# Mutating a minibinder against a Hymenobacter protein

The target is the viral A-type inclusion protein from Hymenobacter, or possibly one domain of it.

Target sequence: MLLACQSTPEQSPTGGPAPENTRAAVLQHHDALMARLNGLVQEQLRSKGQLKTLARDTAPEALRRPEARRLRRLLGGLRAAEEAMMTWMHQYQEPDTARLTAHQYEDFWATEAEELRALDRLMSQALDSARTVR

Starting binder: RRPRRKREKGTKEEDDRLIAALLNLFNLLIEEWKAAYEELGREVARGGAAGKKRQKELKKKMIELEDERLDAHEDALDVVV

Computed backbone of the complex, before any changes:
């Protein structure tokens, strides 16, 4: 008996799609990462503000230099994570279900899911690093 | 793209309000992008000549929203004290 239309694969049984590799799950994961984009931007703003404050600090250069380097690396990582996310969004294509085999459709979403997992790791690493600077 | 202004003077309060406004715009643009890709999925499923035209319109809108978001982000970075 077919119970629902969402995320139902056209073809299954030898290893039908893993739950995390469906269209619904991939886009749900992307939505969760999009919700964190504002956090990436806020951490970039905070790091840039800290760099500007450090540049006006009267402490000796030898004390300021290592912190400035750390903040610049942090800012670079935050921007790289955001840029990777924006690239995924720019390249997003909706697969045409009328022109794909079930295997091709599953492969498309499996590939997108793998890309989002890589983005998730990149974003999480950048945000974790920012947390240690607060 | 709009030319970016050079900041010469602003109070902390004025800067904070501008940053908050830019972050709010950023969130609205993200929500519009999300609505567009949800509609894109429906139009691909529908198909047909009208569906193909709408798909092109939605992709163009999504690119424009991303560009506006980038502009808002750059403006916010320029404000940071």
């Amino acid at each position: 008996m077919l119970l629902a239309c969402q995320s139902t694969p056209e073809q299954s049984p030898t290893g039908g799609p893993a739950p995390e590799n469906t269209r619904a799950a991939v886009l749900q994961h992307h939505d969760a990462l999009m919700a964190r984009l504002n956090g990436l931007v806020q951490e970039q703003l905070r790091s840039k503000g800290q760099l500007k404050t450090l540049a006006r600090d009267t402490a000796p250069e030898a004390l300021r230099r290592p912190e400035a380097r750390r903040l610049r690396r942090l800012l670079g990582g935050l921007r790289a994570a955001e840029e990777a996310m924006m690239t995924w969004m720019h390249q997003y294509q909706e697969p045409d279900t009328a022109r794909l085999t079930a295997h091709q459709y599953e492969d498309f979403w499996a590939t997108e899911a793998e890309e989002l997992r890589a983005l998730d790791r990149l974003m999480s690493q950048a945000l974790d690093s920012a947390r240690t600077v607060r | 793209r709009r030319p970016r202004r050079k900041r010469e003077k602003g109070t902390k309060e004025e800067d904070d309000r501008l940053i908050a406004a830019l972050l709010n715009l950023f969130n609205l643009l993200i929500e519009e992008w999300k609505a567009a890709y949800e509609e894109l999925g429906r139009e691909v499923a529908r198909g047909g000549a009208a569906g193909k035209k709408r798909q092109k319109e939605l992709k163009k809108k999504m690119i424009e929203l991303e560009d506006e978001r980038l502009d808002a982000h750059e403006d916010a970075l320029d404000v940071v004290v």

All structures and binding outcomes here are computational estimates, and none has been measured.

## Trial 1

The Ile63His, His73Tyr, Val81Asp variant is predicted to bind far more strongly than the starting baseline. On the binder's second helix, His63 reaches target His90, whereas isoleucine had no steady partner. Tyr73 keeps the hydrogen bond to target Gln44, loses the one to Glu82, and lies against both residues and Val41. At the C-terminus, Asp81 forms a salt bridge with target Lys48, and its backbone bonds to Lys52, which valine only grazed. An acid suits these lysines, but the credit cannot be apportioned. All three mutations carry forward.

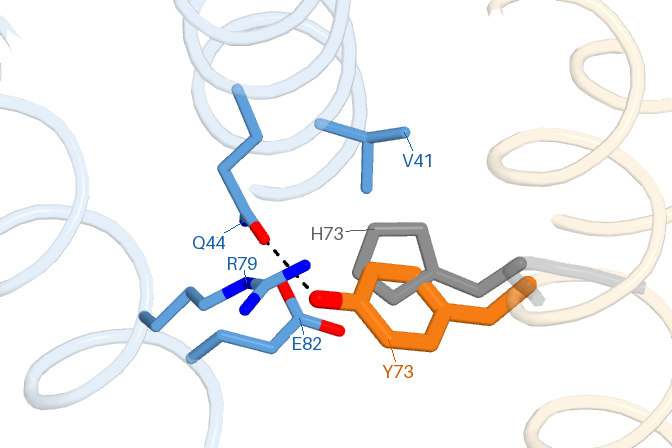
His73Tyr, with the old side chain gray, the new one orange, and target Val41, Gln44, Arg79 and Glu82 blue. Dashes in these pictures mark polar contacts in a single prediction; only those that persist from model to model count as bonds in the text.

## Trial 2

Tyr37Arg, on the first helix, is predicted to improve binding. Arginine preserves tyrosine's contact with target Leu27, adds Tyr92, and replaces the hydrogen bond to Asp31 with a salt bridge. Next door, binder Glu38 pairs with target Arg23. A long aliphatic stem with a positive tip seems well matched to this partly greasy, partly acidic patch. Arg37 joins the baseline.

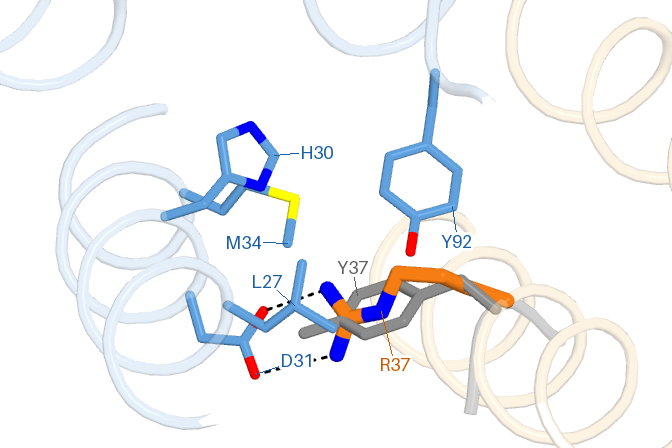
Tyr37Arg beside target Leu27, Asp31 and Tyr92.

## Trial 3

For His63Arg, Arg69Met and Leu77Met, the model predicts essentially unaltered binding. Arg63 adds hydrogen bonds around target Met89 and His90, and Met77 extends from target Lys48 to Gln44 and Leu45. Met69 trades the salt bridge with target Glu82 for contact with Met89. These second-helix gains and losses may cancel, and the baseline stands.

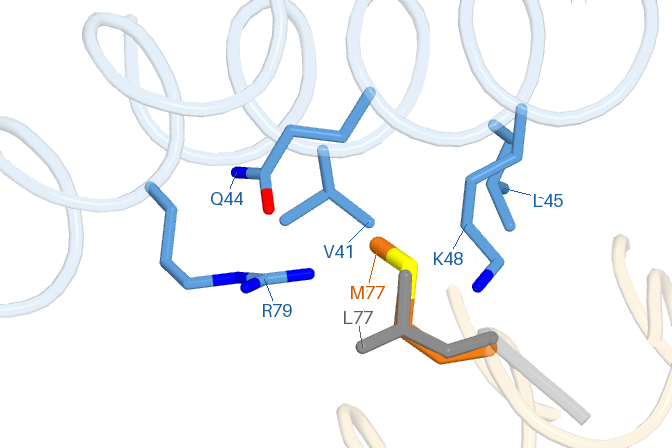
Leu77Met near target Gln44, Leu45 and Lys48.

## Trial 4

From what the model predicts, Lys34Met, Met62Asp and Leu77Gly together likely diminish binding greatly. Binder Met34 retains lysine's contacts with target Asp31 and Met34, and Asp62 gains a hydrogen bond to target His90. Gly77, however, lets go of target Lys48, and the binder shifts its pose. Glycine may loosen the helix, and the added net negative charge may matter too. None is kept.

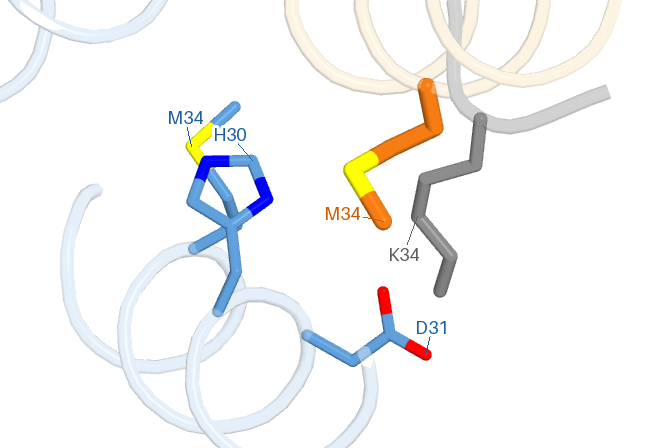
Lys34Met facing target His30, Asp31 and Met34.

## Trial 5

The Ile30Val, Lys59Ala, Val80Ile variant is expected to bind on par with the baseline. The shorter Val30 still touches target Met34 but no longer reaches Met89. Ala59 gives up only a glancing contact with target Gln93, and Ile80 sits against target Leu45 and Lys48 as valine did. These modest changes are not retained.

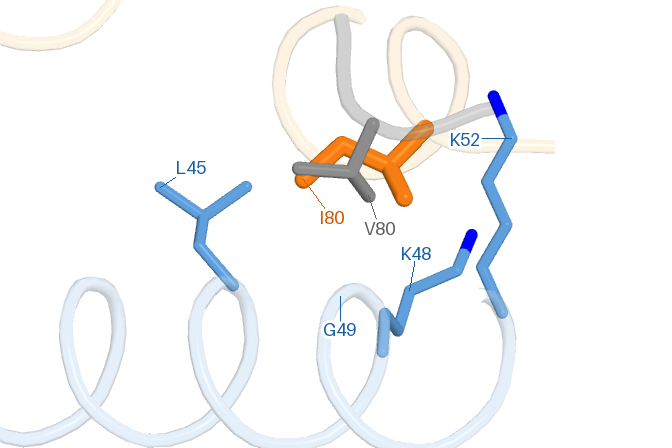
Val80Ile beside target Leu45, Lys48 and Lys52.

## Trial 6

Tyr73His makes no real difference to predicted binding. Restoring histidine preserves the contact with target Val41 and the hydrogen bond to Gln44. The larger ring thus looks dispensable here, suggesting that the first trial's gain owed more to its other mutations. The baseline keeps tyrosine.

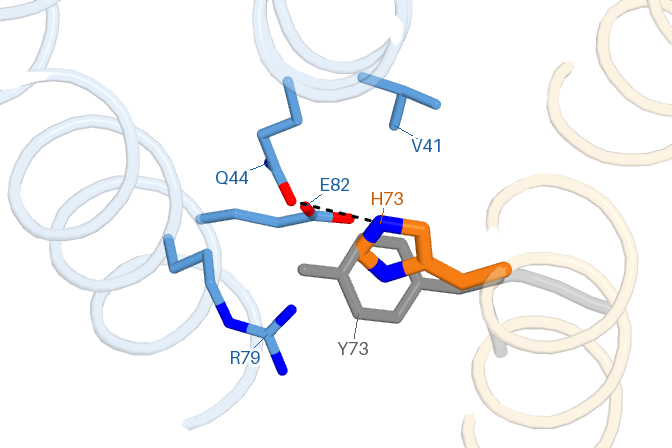
Tyr73His among target Val41, Gln44 and Glu82.

## Trial 7

With Asn27Asp, Lys59Gln and Tyr73His, modelled binding is about unchanged. Asp27 hydrogen-bonds to target Asn38 just as asparagine did, Gln59 finds the backbone of target Tyr92, and His73 bonds to target Gln44 and Glu82. The extra hydrogen bonds may do little more than replace bonds to water. The baseline stays.

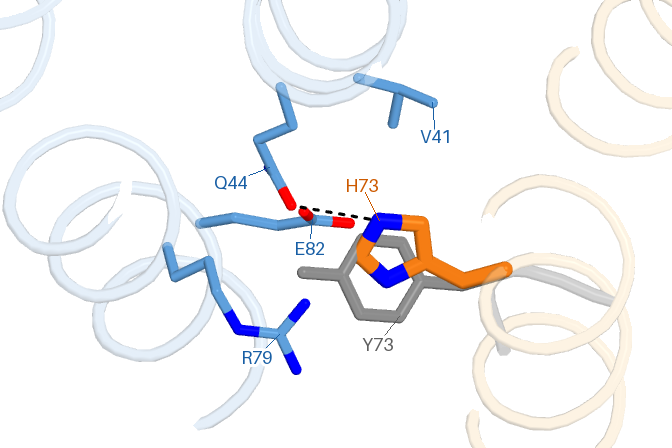
Tyr73His with target Val41, Gln44, Arg79 and Glu82.

## Trial 8

According to the prediction, Asn27Ser, Arg69Met and Ala72Ser likely have no net effect on binding. Ser27 maintains the hydrogen bond to target Asn38, and position 72 has no steady partner before or after. Met69 again abandons target Glu82 and rests on Met86 and Met89, so nonpolar contact may substitute for the salt bridge. Nothing carries forward.

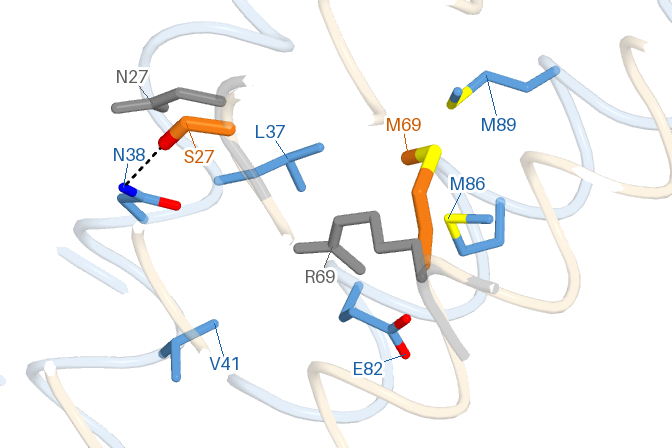
Arg69Met and Asn27Ser with target Asn38, Glu82, Met86 and Met89.

## Trial 9

The Phe26Trp, Leu40Phe, Tyr73Gly variant is expected to bind more weakly than the baseline. Trp26 meets the same target residues as phenylalanine, Asn38 and Val41, while Phe40 keeps target Glu94 and adds Tyr92. Gly73 forfeits tyrosine's hold on target Val41, Gln44 and Glu82. A helix weakened by glycine is a plausible cause, though the bulkier aromatics could contribute. The set is dropped.

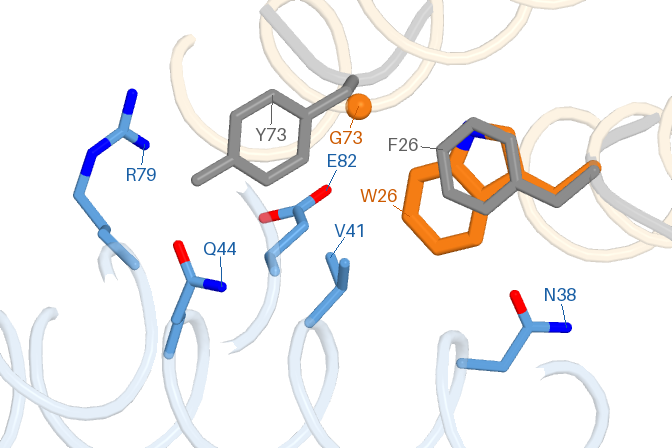
Phe26Trp and Tyr73Gly with target Asn38, Val41, Gln44 and Glu82.

## Trial 10

Arg37Asn is predicted to impair binding. Asparagine still touches target Tyr92 but loses Leu27 and the salt bridge to Asp31, and binder Glu38 parts from target Arg23. A short, neutral amide apparently cannot span this patch, so arginine stays.

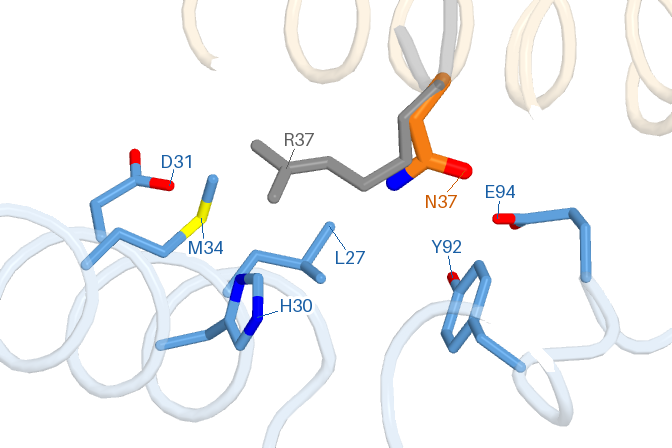
Arg37Asn beside target Leu27, Asp31 and Tyr92.

## Trial 11

For Lys34Arg, Lys59Gln and Arg69Met, the model predicts much the same binding. Arg34 adds a salt bridge to target Asp31, Gln59 bonds to the backbone of target Tyr92, and Met69 again exchanges target Glu82 for Met89. One ion pair gained may offset one lost, and the baseline is unchanged.

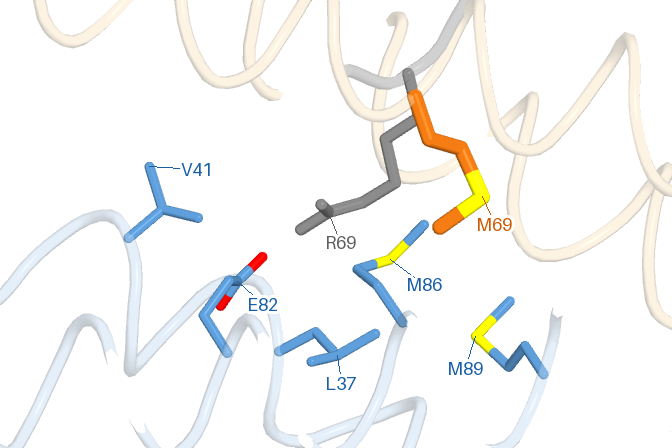
Arg69Met near target Glu82, Met86 and Met89.

## Trial 12

The model predicts that Asn27Tyr, Arg37Ala and Lys59Gly diminish binding sharply. Tyr27 broadens asparagine's contact with target Asn38 to include Leu37, but Ala37 loses target Leu27, Tyr92 and Asp31, making only a backbone hydrogen bond to Arg23. Gly59 sacrifices little contact, though it may destabilize its helix. A cost for losing arginine would agree with trial 10, but is not isolated here. All three are discarded.

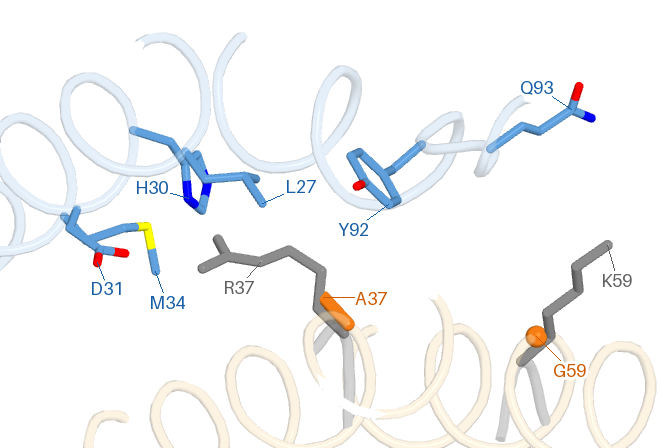
Arg37Ala and Lys59Gly with target Leu27, Asp31, Tyr92 and Gln93.

## Trial 13

The Tyr73Ser variant is expected to bind about as well as the baseline. Serine gives up the ring's contacts and makes just a hydrogen bond to target Glu82. Its neighbors may compensate, as binder Leu70, Glu74 and Leu77 engage target Met86, Arg79 and Gln44, respectively. Position 73 seems not to need a ring, which makes lost bulk alone a poor explanation for trial 9. Serine is not adopted.

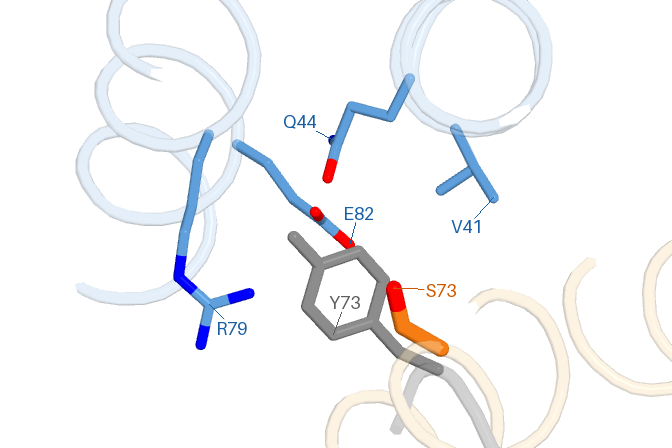
Tyr73Ser among target Val41, Gln44, Arg79 and Glu82.

## Trial 14

Combining Ile30Tyr, Arg69Met and Tyr73His is predicted to improve binding. Tyr30 keeps isoleucine's contacts with target Met34 and Met89 and extends to His30 and Asp31, hydrogen-bonding to both. Met69 leaves target Glu82 to lie on Met86 and Met89. His73 releases target Gln44, touches Leu37 and Val41, and bonds to Asn38 and Glu82.

Aromatic rings sit well against methionine, and Tyr30 is the only mutation here not previously seen in a neutral trial. It is not tested alone, however, so the gain belongs to the trio, which enters the baseline.

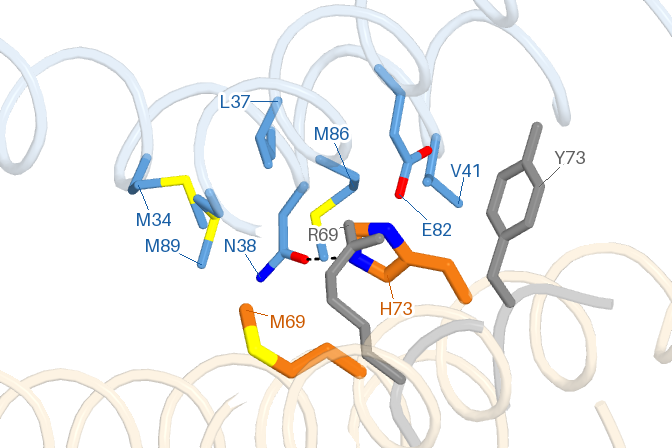
Tyr73His and Arg69Met with target Leu37, Asn38, Val41, Glu82, Met86 and Met89.

## Trial 15

With Val44Phe, Leu70Val and Glu74Asp, computed binding is essentially unaltered. Each keeps its predecessor's target partners: Glu94 and Asp96 for Phe44, Met86 for Val70, and the Arg79 salt bridge for Asp74. These sites appear tolerant of size changes, and the baseline stands.

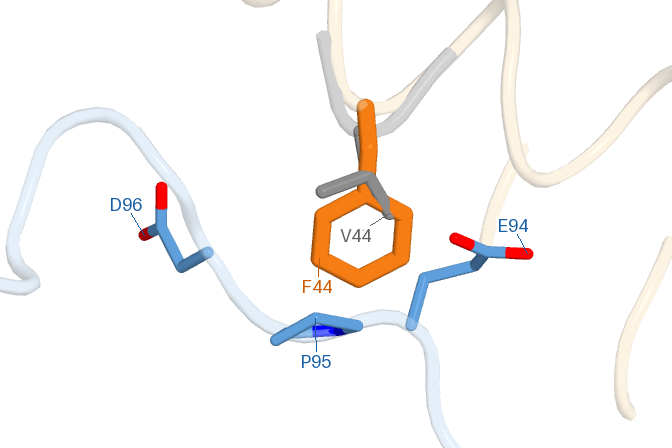
Val44Phe beside target Glu94, Pro95 and Asp96.

## Trial 16

From what the model predicts, Val44Gln likely has no appreciable effect on binding. Glutamine leans on the target's loop at Glu94 and Asp96, as valine and phenylalanine do. This acidic edge seems to offer no particular reward for a hydrophobic side chain. Valine remains.

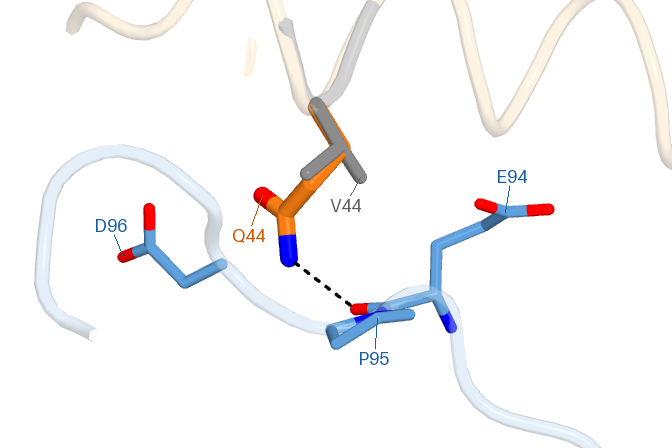
Val44Gln beside target Glu94, Pro95 and Asp96.

## Trial 17

The Val80Tyr variant is expected to bind on par with the baseline. At the end of the second helix, tyrosine keeps the contact with target Leu45 and the backbone hydrogen bond to Lys52, but comes away from Lys48. Binder Asp81 gains a salt bridge to target Lys52, perhaps compensating. The mutation is not kept.

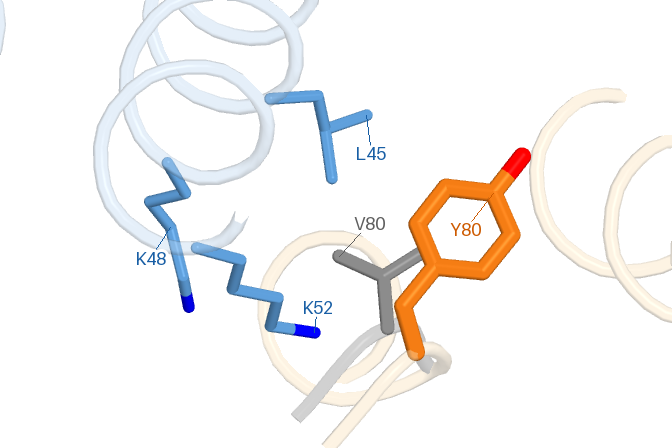
Val80Tyr near target Leu45, Lys48 and Lys52.

## Trial 18

Tyr30Phe, Ala49Glu and Gly51Ser make little difference to predicted binding. Binder positions 49 and 51 have no steady target contact either way. Phe30 loses tyrosine's hydrogen bonds but still covers target His30, Asp31, Met34 and Met89, suggesting that the ring matters more than the hydroxyl. The salt bridge to target Asp31, made by binder Lys34 in the current baseline, passes back to Arg37. The baseline holds.

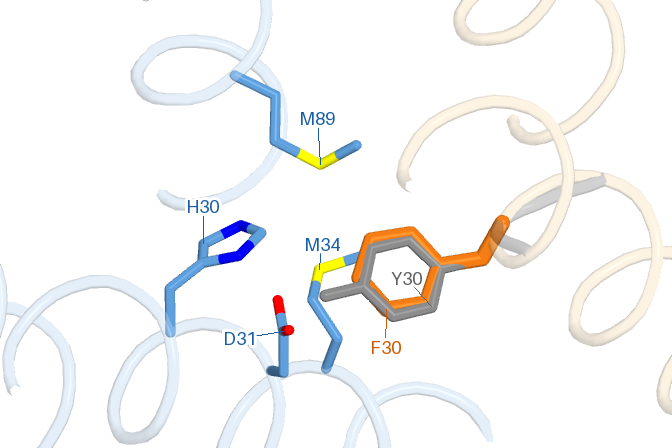
Tyr30Phe among target His30, Asp31, Met34 and Met89.

## The best design and what the target favors

The best design comes from trial 14 and is predicted to bind far better than the start, with a confidently modelled interface. It carries Ile30Tyr, Tyr37Arg, Ile63His, Arg69Met and Val81Asp, with position 73 back at histidine.

Final binder: RRPRRKREKGTKEEDDRLIAALLNLFNLLYEEWKAAREELGREVARGGAAGKKRQKELKKKMHELEDEMLDAHEDALDVVD

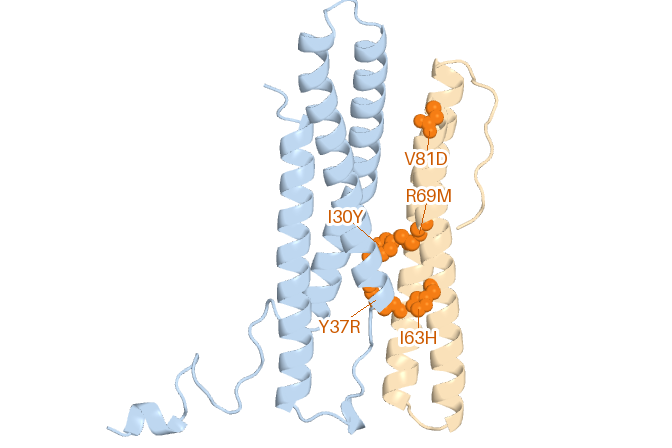
The final complex, with the target pale blue, the binder pale orange, and side chains that differ from the start as orange spheres.

The predictions favor a long, positive side chain at binder position 37, where arginine outranks tyrosine and asparagine in single mutations. Reach may count alongside charge, since in the final model Arg37 spans target Leu27 and Tyr92 while binder Lys34 supplies the salt bridge to target Asp31.

Grouped mutations support an aromatic ring at binder position 30 against the target's methionines, histidine at 63 against target His90, and an acid at 81 beside target Lys48. Binder Leu23, Phe26, Trp33 and Leu77 provide further nonpolar contact, though their individual contributions are untested. Positions 44, 69 and 80 look permissive, and 73 accepts histidine, tyrosine or serine, all capable of hydrogen bonding.

The predictions argue against shortening Arg37 and, less directly, against putting glycine into the second helix: every variant that does so fares worse, although each also carries other mutations.